The target is the competence transcription factor of Staphylococcus aureus.

Target sequence: MYSQNIYVIRKGDMVIRPAFDDDDQRNGSEIIRFDKTRIQNPFKVQKIIERSCKFYGNTYLGKKAETNRITGISSKPPILLTPLFPTYFFPTHSDRQNENIWLNMHYIESIKELKIVNVK

Starting nanobody, numbered sequentially along the chain: EVQLVESGGGVVQPGGSLRLSCAASGFTFGPYFMSWVRQAPGKGPEWVSSIVAGTDFAMYADSVKGRFTISRDNSKNTLYLQMNSLRPEDTALYYCAKDLLFSETFDRSSQGTLVTVSS

Modelled complex:
Amino acid sequence: MYSQNIYVIRKGDMVIRPAFDDDDQRNGSEIIRFDKTRIQNPFKVQKIIERSCKFYGNTYLGKKAETNRITGISSKPPILLTPLFPTYFFPTHSDRQNENIWLNMHYIESIKELKIVNVK
Amino acid sequence: EVQLVESGGGVVQPGGSLRLSCAASGFTFGPYFMSWVRQAPGKGPEWVSSIVAGTDFAMYADSVKGRFTISRDNSKNTLYLQMNSLRPEDTALYYCAKDLLFSETFDRSSQGTLVTVSS
Repeated sequence: MYSQNIYVIRKGDMVIRPAFDDDDQRNGSEIIRFDKTRIQNPFKVQKIIERSCKFYGNTYLGKKAETNRITGISSKPPILLTPLFPTYFFPTHSDRQNENIWLNMHYIESIKELKIVNVK
Repeated sequence: EVQLVESGGGVVQPGGSLRLSCAASGFTFGPYFMSWVRQAPGKGPEWVSSIVAGTDFAMYADSVKGRFTISRDNSKNTLYLQMNSLRPEDTALYYCAKDLLFSETFDRSSQGTLVTVSS
């Protein structure tokens, strides 16, 4: 069943974060897309990142090494998944921490231009 | 139900400082982005700052960078905004918001807290 495959990050994915169930228990991960669509999946954040790197032709470690070679950043380095949609994904924590969230650079940039259109 | 209650506003002279608080209930800060938004008289809402709860990863509007500091106390489910070197243009009603960065709207805020910077 192809639905057992680990989610691969695609163009327009903005936030990859841990998800929690109704009892505030960890329940896989949630992906928030550019159009605010939320995608739930059963895999941990780091598994999605590692699978996505591999899918686009290099290991996660290879992507970190590439960032270090290009930018000199070695602590919590951002990664560039693929030249097909060339944007960096930034971690908020060490990749070993369960709380870690990966943020698309365009999402970070968009907050500075955020217009608040609704008050609930 | 999610509740956010802002406090700490007041009247202050230019160059002064204030610390705003936002008490949250109905959710655990956990993985949520928490934000401050302000609305000056006659203007639309303006994003001020965001922090990923449980981290020190914080972002600021250019207009407040270096003067304002967002922080939180997870044990009290409370978000803070330390505002230093206040200017008249910082005069606004200040609101906190949950997950603003994820939805481009903010969750309910009651009345906000008013900051007035004037001589």

Nothing here has been measured: the structures and the effects on binding are all computed predictions.

The first trial is T105P, in the nanobody's CDR3 loop. The starting design cannot be placed on the target with confidence, so T105 has no contacts to describe. The predicted effect on binding is unfavorable. The variant is not reliably placed either, which leaves the result without a structural explanation. The starting design remains the reference, meaning the best design so far, on which each trial builds.

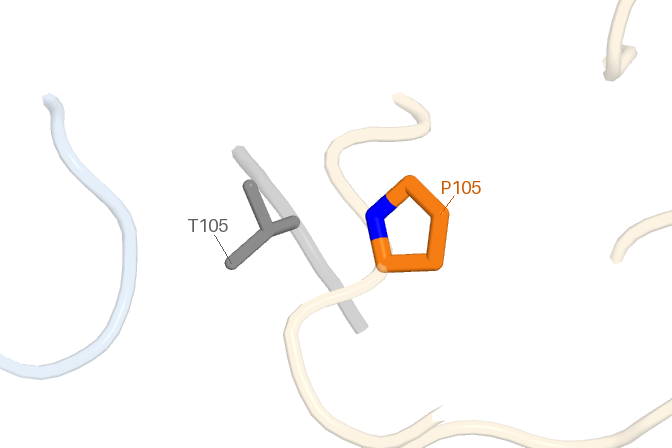
T105P, with the old binder laid onto the new pose and no target residue near enough to draw; close-ups show the old side chain in gray, the new one in orange and target residues in blue. Each close-up shows one of several predicted models, with close polar atoms joined by dashes; the text goes by what most predictions agree on, which may be fewer bonds.

Trial 2, R108L, swaps a charge for a hydrophobic side chain near the end of CDR3, again with no known contacts. The variant shows a computed loss in affinity. Its position on the target stays uncertain, and R108 is kept.

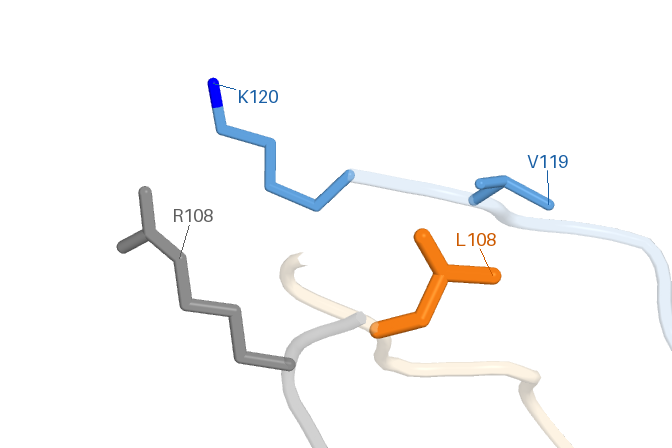
R108L, with target V119 and K120.

Trial 3 returns to the unplaced threonine with T105V, replacing its hydroxyl with a methyl group. Relative to the reference, this is predicted to be a better binder. A credible complex now appears, with V105 resting against N118 in a target loop. That small nonpolar contact may help CDR3 settle, and the variant becomes the reference.

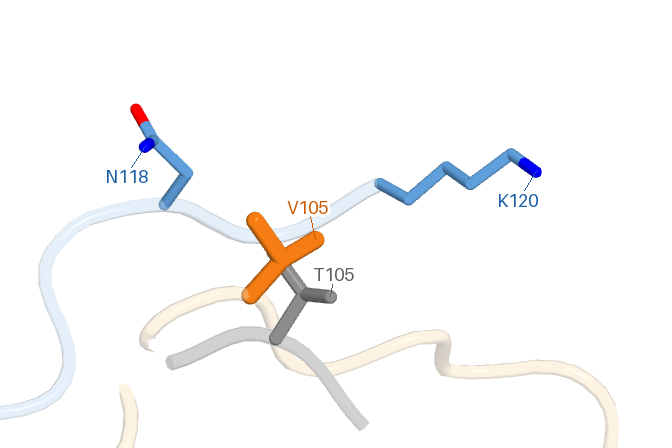
T105V beside target N118 and K120, with the old binder laid onto the new pose.

Trial 4 is S103E+E104S, which moves an acidic side chain one step along CDR3. Binder S103 has no consistent partner, while E104 forms a salt bridge with target K36 and a main-chain hydrogen bond with target V117. The modelled effect on binding is strongly unfavorable. The nanobody no longer docks convincingly. Perhaps the carboxylate cannot serve K36 from its new position, though the two substitutions are not tested separately.

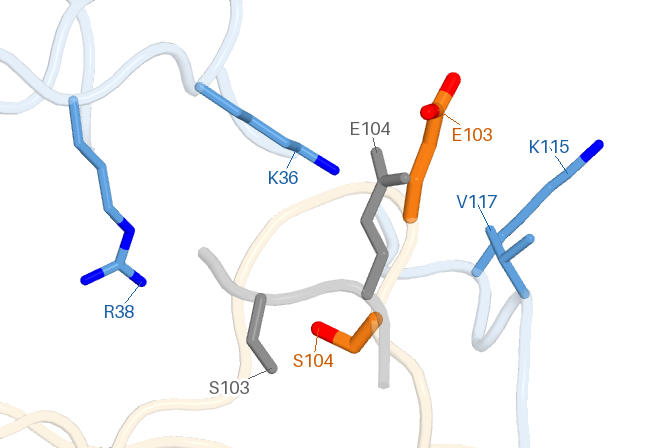
S103E+E104S laid onto the earlier pose, with target K36, R38, K115 and V117.

Trial 5, S103G+D107K, removes that same serine side chain and reverses the charge of D107, which lies against target K120. The computed result is a loss in affinity. G103 makes a backbone hydrogen bond to target K36, but K107 finds no lasting partner. Elsewhere, binder F33 and W47 gain contacts, while V37 loses target I116, F102 loses target M14, and F106 loses its main-chain hydrogen bond to target N118. Repulsion between the lysines or a looser loop could lie behind this rearrangement. The T105V design remains the reference.

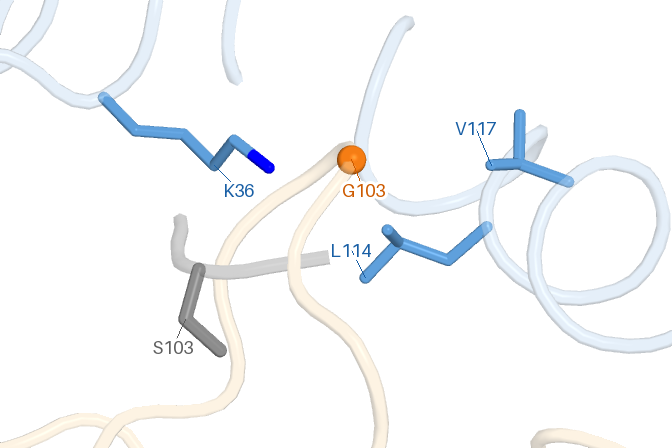
S103G near target K36, L114 and V117, with the old binder laid onto the new pose.

Trial 6 is G54N+V105T. G54, in CDR2, has no stable contact with the target, and V105 is the residue resting on target N118. Against the reference, the variant is predicted to be a far better binder. N54 only grazes target T92, the restored T105 has no regular partner, and binder W47 and L101 both leave target L114.

Because position 105 is threonine again, this design differs from the start by G54N alone, so its large predicted advantage over the start belongs to the asparagine. So light a contact does not explain that, and an effect on the conformation of CDR2 is one possibility. This variant becomes the reference, carrying N54 and T105 forward.

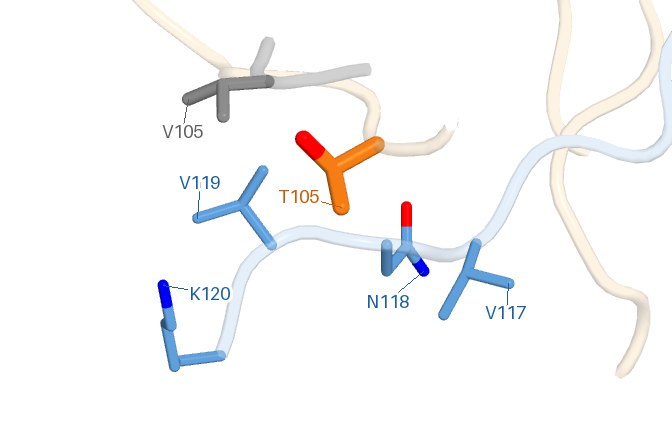
V105T, with target V117, N118, V119 and K120.

Trial 7, D56N, neutralizes a CDR2 aspartate that makes no persistent contact with the target. Its predicted effect on binding is strongly unfavorable. The complex loses its defined arrangement despite the similar shapes of the two side chains. Direct contacts offer no explanation, although the charge might matter to the loop's own structure.

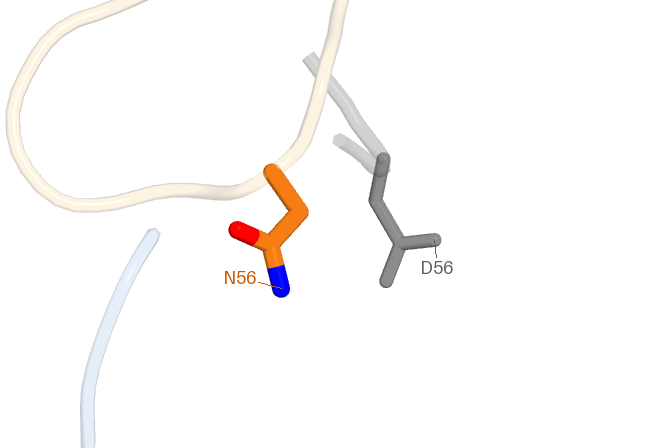
D56N laid onto the earlier pose, with no target residue close enough to draw.

Trial 8 moves to CDR1 with P31N. The proline sits against target F20, and its backbone hydrogen-bonds to target R17, both strand residues. The variant shows a large computed loss in affinity, and no reliable binding geometry emerges. Proline offers a compact nonpolar ring to the phenylalanine and restricts the backbone, and asparagine probably replaces neither function.

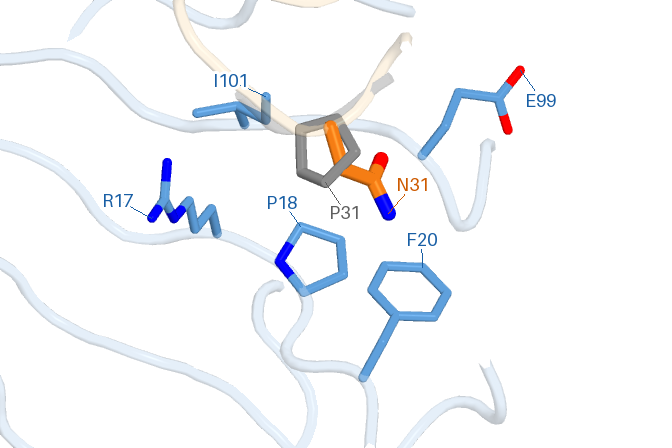
P31N laid onto the earlier pose, with target R17, P18, F20, E99 and I101.

Trial 9, P31K, puts a long, positively charged side chain at the same site by target R17 and F20. Relative to the reference, it is modelled as a much poorer binder. It cannot be placed with confidence. The loss of the ring may again be responsible, with a positive charge near R17 as a possible added cost.

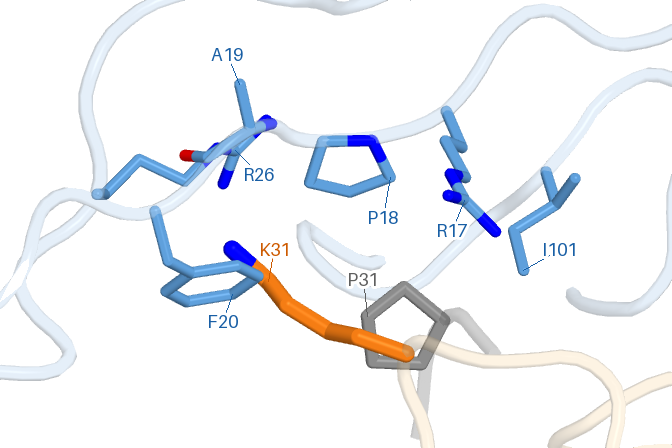
P31K laid onto the earlier pose, with target residues including R17, F20 and R26.

Trial 10 is F57G. This CDR2 phenylalanine nestles among target F90, T92, L103 and M105, where loop, strand and helix come together. The predicted effect on binding is strongly unfavorable, and the docking becomes uncertain. Glycine has no side chain to cover this largely hydrophobic patch and also adds flexibility, either of which could contribute.

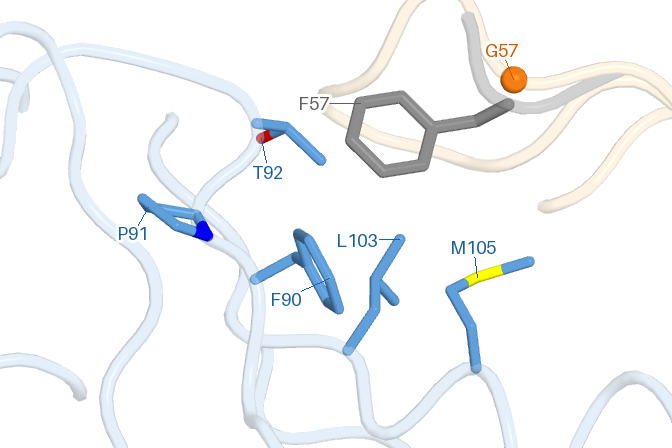
F57G laid onto the earlier pose, with target F90, P91, T92, L103 and M105.

Trial 11 is F102Q+R108L. In CDR3, F102 lies against target M14, V15, I32 and I111, whereas R108 has no steady partner. The calculation gives a large loss in affinity, with no well-defined complex. A polar amide is a plausible misfit among those nonpolar side chains. However, R108L was also unfavorable alone in the starting design, so the loss cannot be assigned entirely to the glutamine.

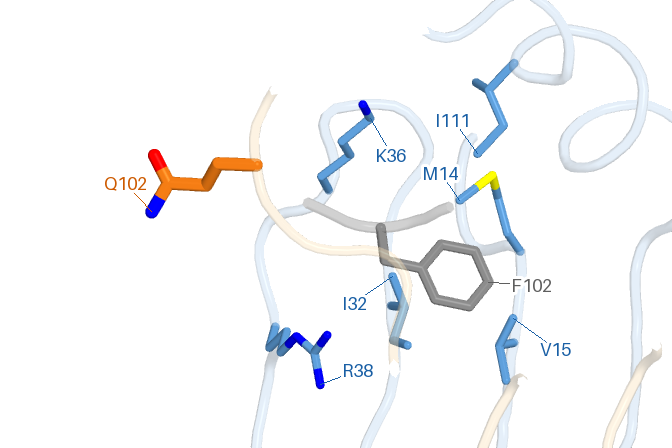
F102Q laid onto the earlier pose, with target residues including M14, V15, I32 and I111.

Trial 12, P31M+F57W, enlarges two hydrophobic residues: the proline by target R17 and F20, and the phenylalanine on target F90, T92, L103 and M105. Compared with the reference, this is predicted to be a much poorer binder. The complex is still defined. M31 touches target P18, F20 and E99 but lacks the backbone hydrogen bond to R17, and W57 retains only target M105. Binder W47 shifts from target K112 to L114, which binder L100 now also touches. Shape seems to matter beyond hydrophobicity, although the share of each substitution is unknown.

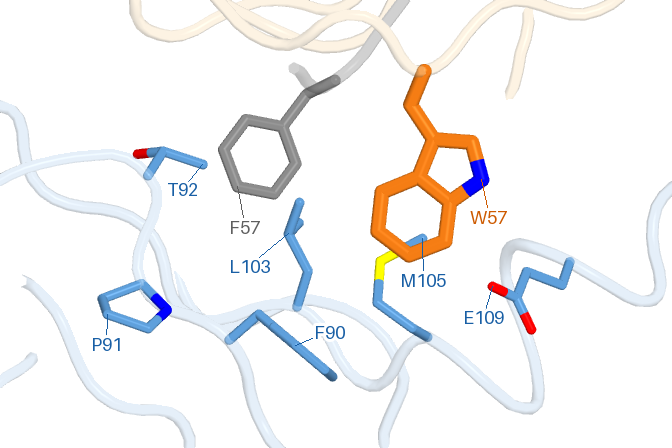
F57W, with target F90, P91, T92, L103, M105 and E109.

Trial 13 is D99E+F102V. At the base of CDR3, D99 forms salt bridges with target R17 and R38, while F102 covers target M14, V15, I32 and I111. The computed effect on binding is strongly unfavorable, and the nanobody has no convincing position on the target. Each substitution keeps the chemical class but changes the reach. Glutamate may be too long to engage both arginines, valine too short for the hydrophobic patch, or both.

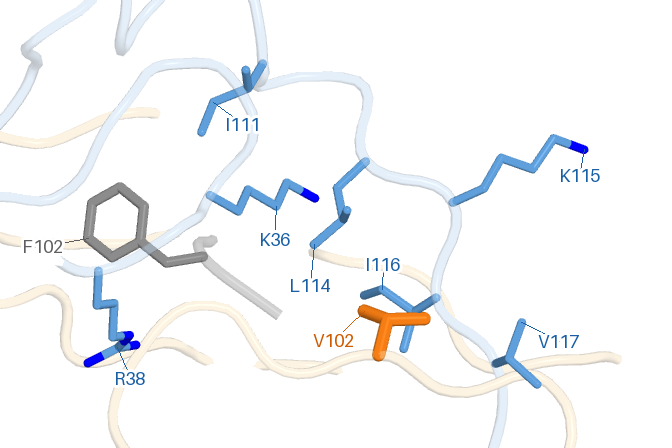
F102V laid onto the earlier pose, with target residues including K36, R38, I111 and L114.

Trial 14, L100W, puts an indole in place of the CDR3 leucine that contacts target I116. The variant shows a predicted loss in affinity. W100 lies against target K115 and V119 and makes a backbone hydrogen bond to K115. Binder L101 and S103 also pick up K115, and binder W47 now meets I116. The bulky ring apparently changes how this target loop is held, and the added contacts do not amount to a better fit. L100 stays.

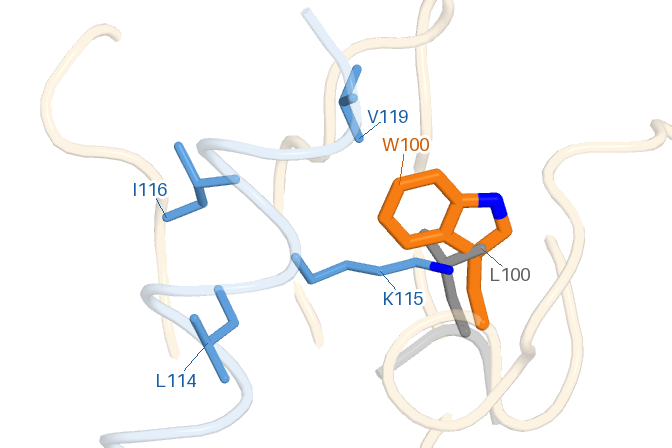
L100W, with target L114, K115, I116 and V119.

Trial 15 is P31W, which offers a large aromatic ring where proline meets target F20 and R17. Relative to the reference, it is expected to be a far poorer binder. No trustworthy complex results. Tryptophan could in principle stack on phenylalanine, but it probably lacks the compactness and backbone restraint that suit this site.

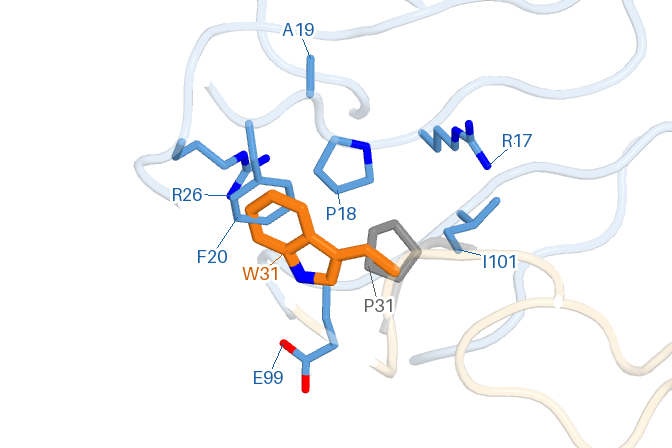
P31W laid onto the earlier pose, with target residues including R17, P18 and F20.

Trial 16 is L101Q+F106W, at two lightly engaged CDR3 positions. L101 brushes target K36 and I111, and F106 skims the target loop from I116 to V119. The predicted effect on binding is strongly unfavorable, and the binding geometry becomes uncertain. Such slight contacts hardly account for this, so one or both residues may instead support the fold of CDR3.

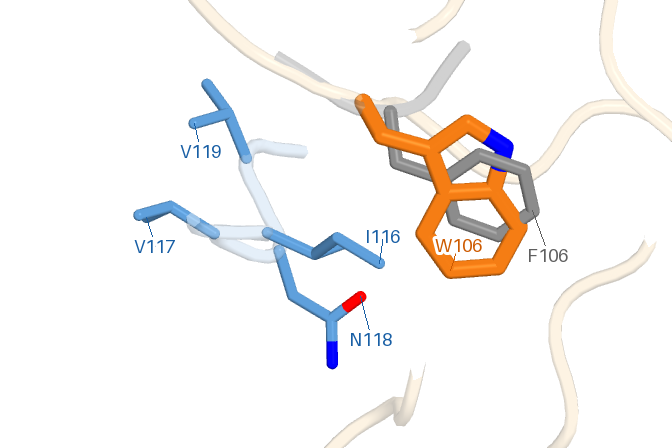
F106W, with target I116, V117, N118 and V119.

Trial 17, P31R, replaces the proline next to target F20 and R17 with arginine. The variant shows a large computed loss in affinity and cannot be docked reliably. Charge repulsion may contribute, but neutral replacements fare badly too, so losing proline's shape and rigidity is the likelier common cause.

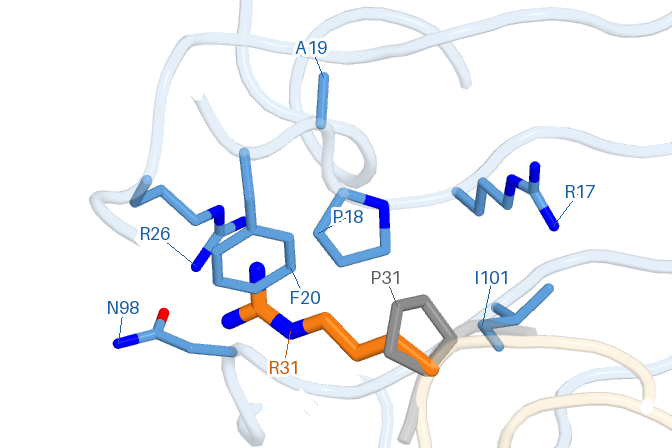
P31R laid onto the earlier pose, with target residues including R17, F20, R26 and N98.

The best design of the series is that of trial 6, the starting sequence with G54N. It is predicted to bind far better than the start, with an interface modelled at moderate confidence.

Its sequence: EVQLVESGGGVVQPGGSLRLSCAASGFTFGPYFMSWVRQAPGKGPEWVSSIVANTDFAMYADSVKGRFTISRDNSKNTLYLQMNSLRPEDTALYYCAKDLLFSETFDRSSQGTLVTVSS

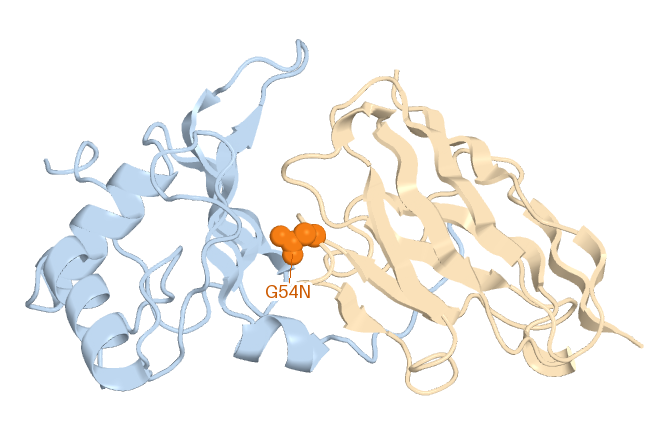
The whole final complex, with the target in pale blue, the binder in pale orange and the G54N side chain as orange spheres.

For this target, the predictions favor a binder that covers two hydrophobic patches with phenylalanines: F57 on target F90, T92, L103 and M105, and F102 on target M14, V15, I32 and I111. They also favor a compact, rigid proline at binder position 31 against target F20, a short acidic side chain at 99 for target R17 and R38, and leucine over tryptophan at 100 against target I116. The evidence for D99 and F102 comes only from contacts and paired substitutions.

Several untested binder residues complete the interface. T28 hydrogen-bonds to target D24, Y32 lies on target R17, F33 and M59 meet target I108, and A53 touches target T92. From the framework, V37 and P45 contact target I116, and W47 contacts target K112.

In CDR2, the predictions prefer asparagine at 54 and aspartate at 56, although neither makes much direct contact. They argue against replacing P31, against resizing the hydrophobic residues that carry the interface or making them polar, and against assuming that a loop residue is free to change because it hardly touches the target.